Side-chain changes in a minibinder against a Halorussus DUF7344 protein

The target was a DUF7344 domain-containing protein from Halorussus. Its site was a mostly helical surface, with hydrophobic side chains bordered by charged ones.

Target sequence: MSDDDFPEDKGELRGVVENDSSIVDRSPSVTADLNTVFSLLSNEHCRYLLYYLVTKEGEVAEIDDAVKGVSKYKAAGEETDKQVNREKVRIELHHSLLPKLRDAEVIDYDQRHGTIRFTGDSALVEWVDHAQHEEVE

Starting minibinder, 79 residues: SAARRRRRESERLLEEYIHLAAYIRKDMANNAGSPGGRKIAILILRFMLRALSAQKDKTPEVRRAMRDLRKFIRELEAQ

Here is the predicted structure of the unmutated complex.
Amino acid sequence: MSDDDFPEDKGELRGVVENDSSIVDRSPSVTADLNTVFSLLSNEHCRYLLYYLVTKEGEVAEIDDAVKGVSKYKAAGEETDKQVNREKVRIELHHSLLPKLRDAEVIDYDQRHGTIRFTGDSALVEWVDHAQHEEVE
Amino acid sequence: SAARRRRRESERLLEEYIHLAAYIRKDMANNAGSPGGRKIAILILRFMLRALSAQKDKTPEVRRAMRDLRKFIRELEAQ
């Protein structure tokens, strides 16, 4: 346990808590809407989409590539190597995941051109990275 | 006044945390709690607990919420 990971309340932007463990050297520091964070990260496939999108931060991502990315995370999470149905993933992206992220204002997506841009703030990125560390790494 | 505004902000934060914890509890019960989803819930609940713990003059309501959060976190960790 490190005493300096959360030495102060301090960082209203760095986190309002301290003395957390070495679990993370910092809680996410920018105030995020925790309802949004939980809503997005509690859904397994939504997490996979966000894991992919943060690798494309600042860039435009193709929806077809996002389908592949989500499918790869889903396959890696399966313990039985079950075949991942990419068409079901594509349907879920169009009908559930992308609308959810758009409504949360963490992406801009252009369904006609098949492109996505991640627009989440740094607080969300920190939560996504933290979740990925706990789940995949 | 600044003190009154600060108190109102603290009360709003507490209400938001109570509502979110209740939502998380309902979601975990309905979804049978995937291991990944449970870990996310614990992370958020721990953040909320730490945020409440950082308050200097804790009201009885804050202290009760902290006890409820600790209990909920332990329930999730035991699964």

All structures and outcomes here came from computational prediction, and none was measured in a lab.

At the start, binder helix 1 lay against target L34, N35 and F38. Helix 2 shared L34 and F38 and also reached target residues including L41, R47, W127, H130 and E134. Each step made two substitutions in the reference, meaning the best binder so far, so neither substitution's effect was seen alone.

Step 1 was Y17→F/I24→K, on helix 1, where Y17 had rested on target L34 and I24 on target F38. The pair was predicted to destabilize the complex strongly. F17 kept its contact, but K24 only grazed target N35, and binder Y23 and D27 left target F38 as the pose shifted. A charged lysine was probably a poor cover for that ring.

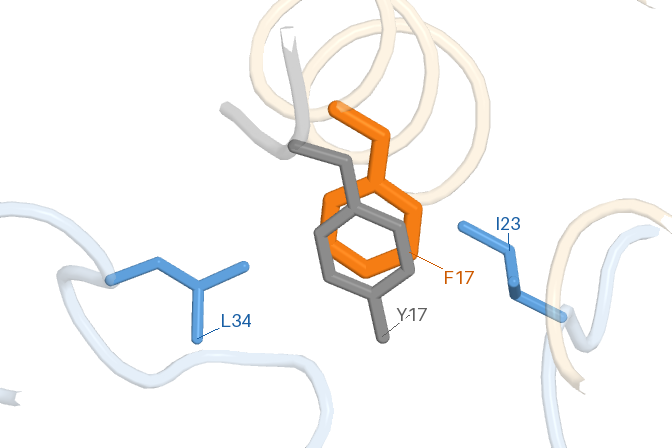
Y17→F near target I23 and L34, with the old side chain in gray, the new one in orange and target residues in blue. These views use one predicted model apiece and draw its polar contacts as dashes; some don't hold up in repeat predictions, and the text doesn't count them.

Step 2 combined L20→I/I24→E. Binder L20 had spanned target L34, N35 and F38, sharing the last with I24. A large destabilization was predicted, and the binder could not be placed reliably. Putting a carboxylate against a phenyl ring may have been costly, as may moving the branch point at position 20.

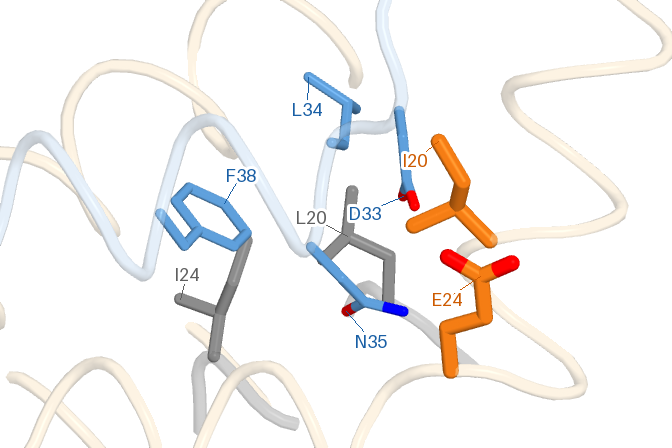
L20→I/I24→E with target D33, L34, N35 and F38.

In step 3, L20→F/A41→I changed that same leucine and a helix 2 alanine that had just brushed target F38. This was predicted to destabilize the complex severely. No dependable arrangement emerged, so crowding by two larger side chains around target F38 is only a guess.

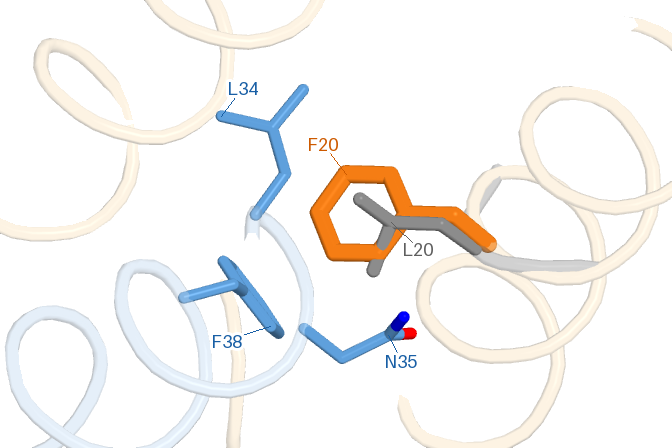
L20→F overlaid on the earlier pose, beside target L34, N35 and F38.

Step 4, Y17→L/I44→Y, replaced the tyrosine on target L34 and a helix 2 isoleucine nestled against target V37, F38 and W127. The predicted complex was much less stable, and its geometry was uncertain. Tyrosine may have been too large for the space between the two target rings.

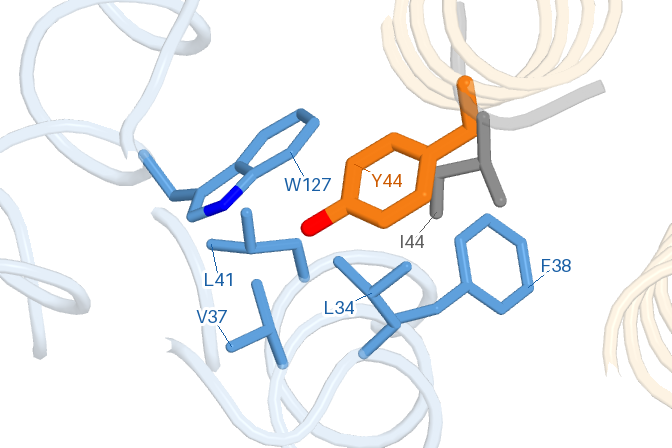
I44→Y among target L34, V37, F38, L41 and W127.

Step 5 made L43→M/I44→V on helix 2. L43 had lain against target H130 and E134, and I44 against target V37, F38 and W127. These substitutions were predicted to stabilize the complex, and both entered the reference. In the adjusted pose, M43 met target W127, H130 and A131, while V44 retained target F38 and W127. A flexible methionine beside a smaller hydrophobic neighbour plausibly let the helix settle better around the tryptophan.

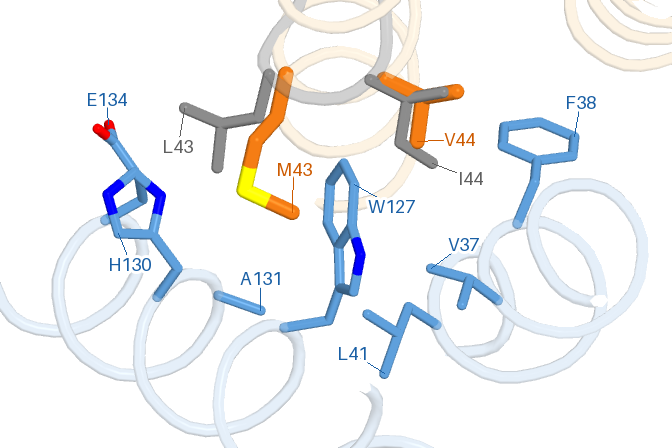
L43→M/I44→V with target V37, F38, W127, H130, A131 and E134.

Step 6 was L20→V/Y23→E. In the new reference, L20 touched target L34 and N35, and Y23 leaned on target F38. The change was predicted to destabilize the complex. The binder sat differently, with V20 on target F38 and S39, and E23 making a hydrogen bond to target S39 and a salt bridge to target K100. Those polar contacts apparently did not make up for the original packing.

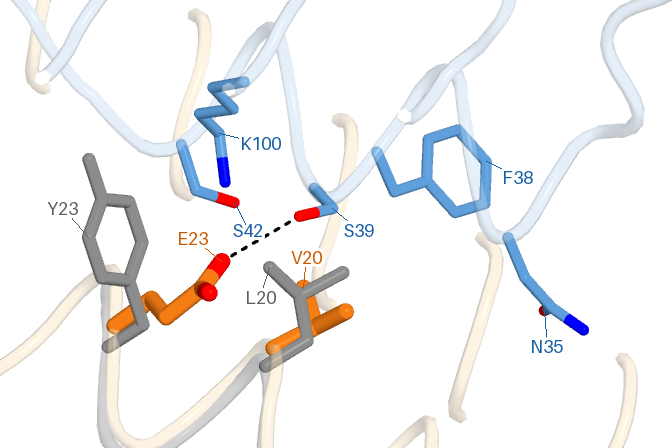
L20→V/Y23→E near target N35, F38, S39 and K100.

Step 7, E9→Q/L20→Y, altered a helix 1 glutamate that had skimmed target V24 and the leucine on target L34 and N35. It was predicted to destabilize the complex greatly, leaving no trustworthy pose. As with phenylalanine earlier, a ring may have fitted poorly at position 20.

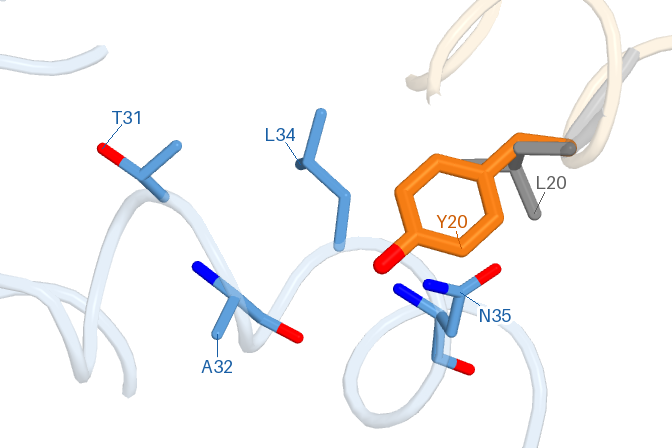
L20→Y overlaid on the earlier pose, beside target T31, A32, L34 and N35.

Step 8 introduced I24→R/G37→S. I24 had covered target F38, while G37, on helix 2, had been in faint contact with target S42 and R47. Predicted stability fell sharply. S37 formed hydrogen bonds to target R47 and the backbone of target S42, but R24 found no lasting partner. The shift also pulled binder Y23 off target F38 and brought binder E16 near the like-charged target D33. These costs probably outweighed the hydrogen bonds and some new packing elsewhere.

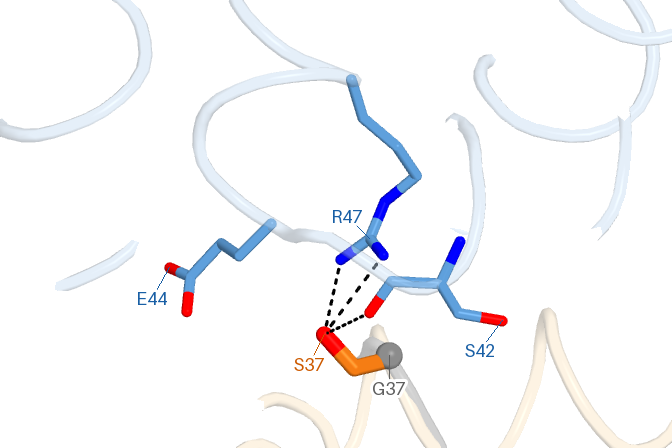
G37→S with target S42, E44 and R47.

Step 9 made F47→T/M48→Y further along helix 2. F47 had contacted target L13, L34 and W127, whereas M48 hardly reached target L34. The pair was predicted to be strongly destabilizing. T47 touched target V30 and W127, and Y48 gained target L34 while binder Y17 lost it. Threonine likely could not replace the broad face of a ring.

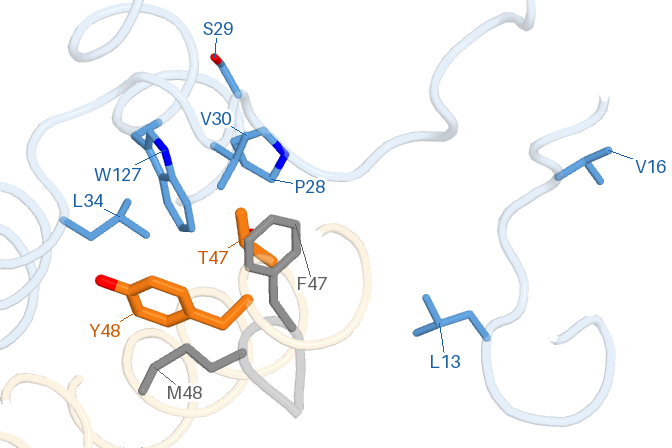
F47→T/M48→Y among target L13, V30, L34 and W127.

In step 10, D27→Q/G36→E replaced a helix 1 aspartate lying on target F38 and a helix 2 glycine at the fringe of target R47. The prediction was a far less stable complex. E36 did form a salt bridge with target R47, but the binder moved and Q27 scarcely met target F38. An exposed ion pair may have been too little return for disturbed packing.

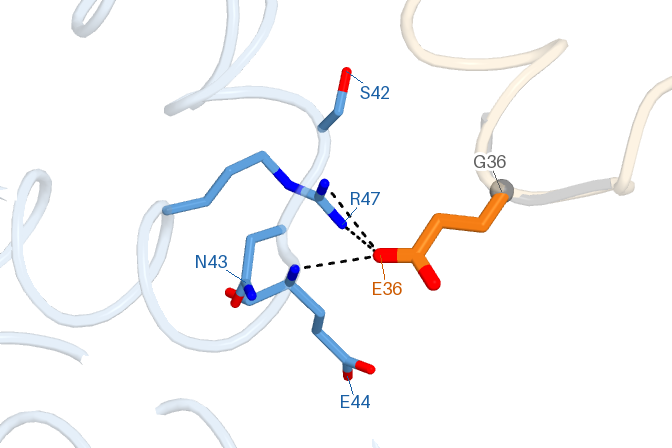
G36→E beside target S42, N43, E44 and R47.

Step 11 was I24→P/A51→F, at the isoleucine on target F38 and a helix 2 alanine in marginal contact with target I23. It was predicted to destabilize the complex heavily, and no clear binding mode remained. Proline lacks a backbone amide hydrogen and could have distorted helix 1.

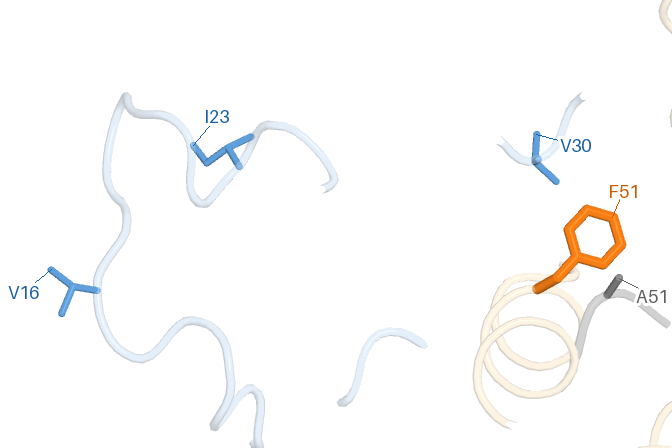
A51→F near target V16, I23 and V30.

Step 12, L20→D/G36→A, changed the leucine on target L34 and N35 and the glycine near target R47. A large loss of stability was predicted. The binder adopted another pose, with D20 hydrogen-bonded to target S39 and touching target S42, and A36 against target E135. Aspartate presumably suited those hydroxyls better than the leucine's old hydrophobic seat.

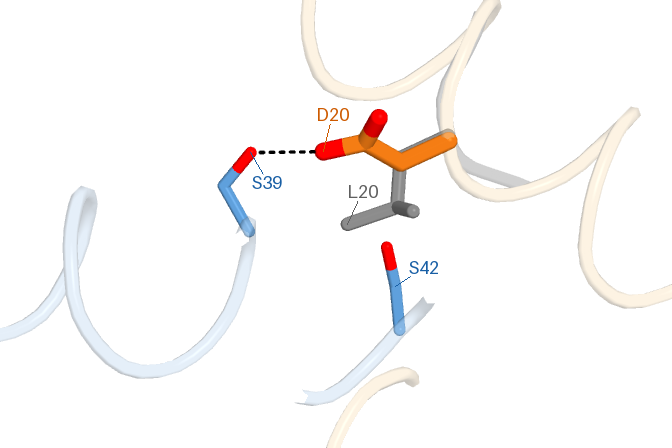
L20→D with target S39 and S42.

Step 13 paired G37→S/V44→A. G37 had grazed target S42 and R47, and V44 had sat against target F38 and W127. This was predicted to destabilize the complex substantially. A44 only skimmed both rings, and S37 made little contact with target R47. Alanine was probably too short to fill the gap.

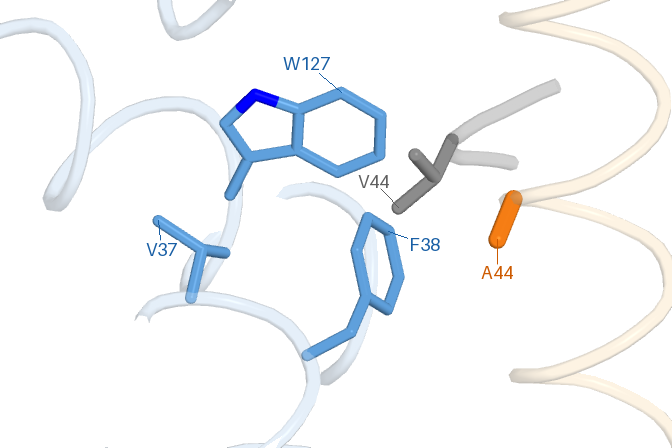
V44→A beside target V37, F38 and W127.

Step 14 made M43→W/R50→W on helix 2. M43 had spanned target W127, H130 and A131, while R50 by then had no consistent partner. The modelled complex was greatly destabilized. W43 kept target W127 and H130 but lost A131, and W50 remained unengaged. A rigid indole may have been unable to follow methionine's path.

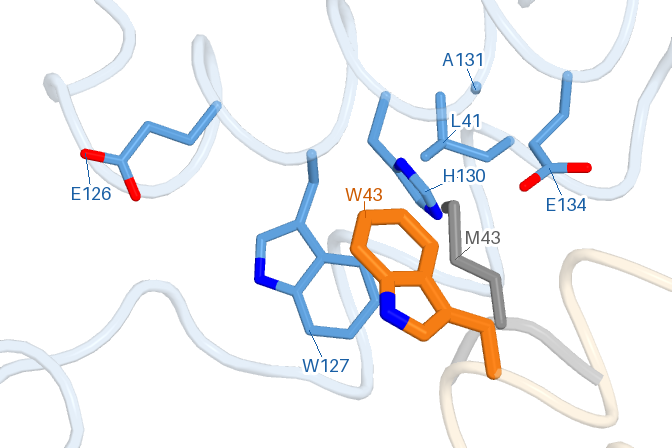
M43→W among target W127, H130, A131 and E134.

Step 15, K39→R/M43→I, replaced that methionine and a helix 2 lysine lightly touching target E134. Severe destabilization was predicted, with a pose too uncertain for contacts to explain it. Isoleucine, branched near the backbone, perhaps lacked the necessary reach.

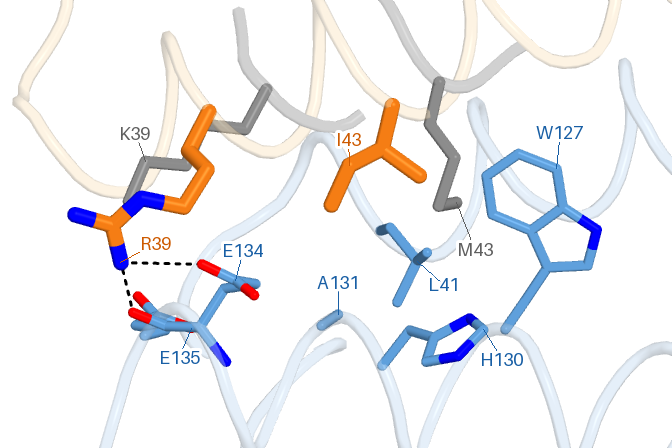
K39→R/M43→I with target W127, H130, A131, E134 and E135.

Step 16 was G37→L/F47→Y. G37 had only brushed target S42 and R47, and F47 had met target L13, L34 and W127. The pair was predicted to stabilize the complex and joined the reference. L37 lay against target F38 and S42, and binder I40 also gained target F38 as the pose shifted. Y47 kept target L34 and W127, though not L13. Fuller burial of target F38, with a ring preserved at binder position 47, was a plausible reason, but neither substitution can be credited alone.

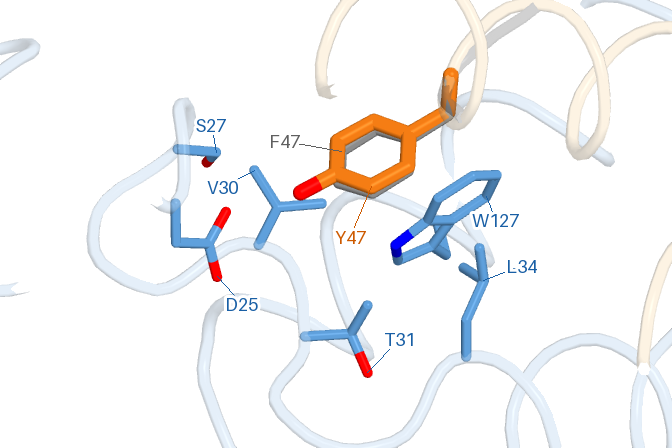
F47→Y near target V30, T31, L34 and W127.

The best design overall carried G37→L/L43→M/I44→V/F47→Y. It was predicted to form a far more stable complex than the starting binder, and its interface was modelled with confidence.

Final sequence: SAARRRRRESERLLEEYIHLAAYIRKDMANNAGSPGLRKIAIMVLRYMLRALSAQKDKTPEVRRAMRDLRKFIRELEAQ

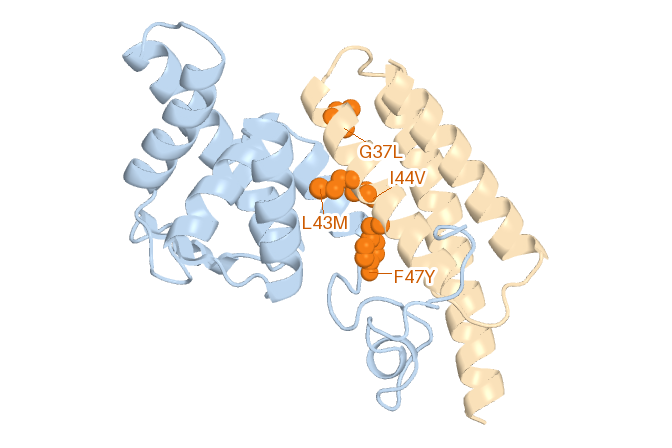
The whole final complex, with the target in pale blue, the binder in pale orange and side chains that differ from the start as orange spheres.

For this target, the predictions favored close hydrophobic cover of its L34, F38 and W127. On binder helix 1, that meant Y17 on target L34, leucine at 20, and Y23, I24 and D27 around target F38. On helix 2, they favored leucine at 37, isoleucine at 40, flexible methionine at 43, compact valine at 44 and an aromatic ring at 47. Binder M48 added contact with target L34, and binder K39 a hydrogen bond to the backbone of target E134.

With the caution that every substitution had a partner, the predictions argued against charge or proline at binder position 24, and against rings, branching near the backbone or an acid at 20. They also disfavored tryptophan or isoleucine at 43, tyrosine or alanine at 44, and trading central packing for hydrogen bonds or salt bridges at the rim.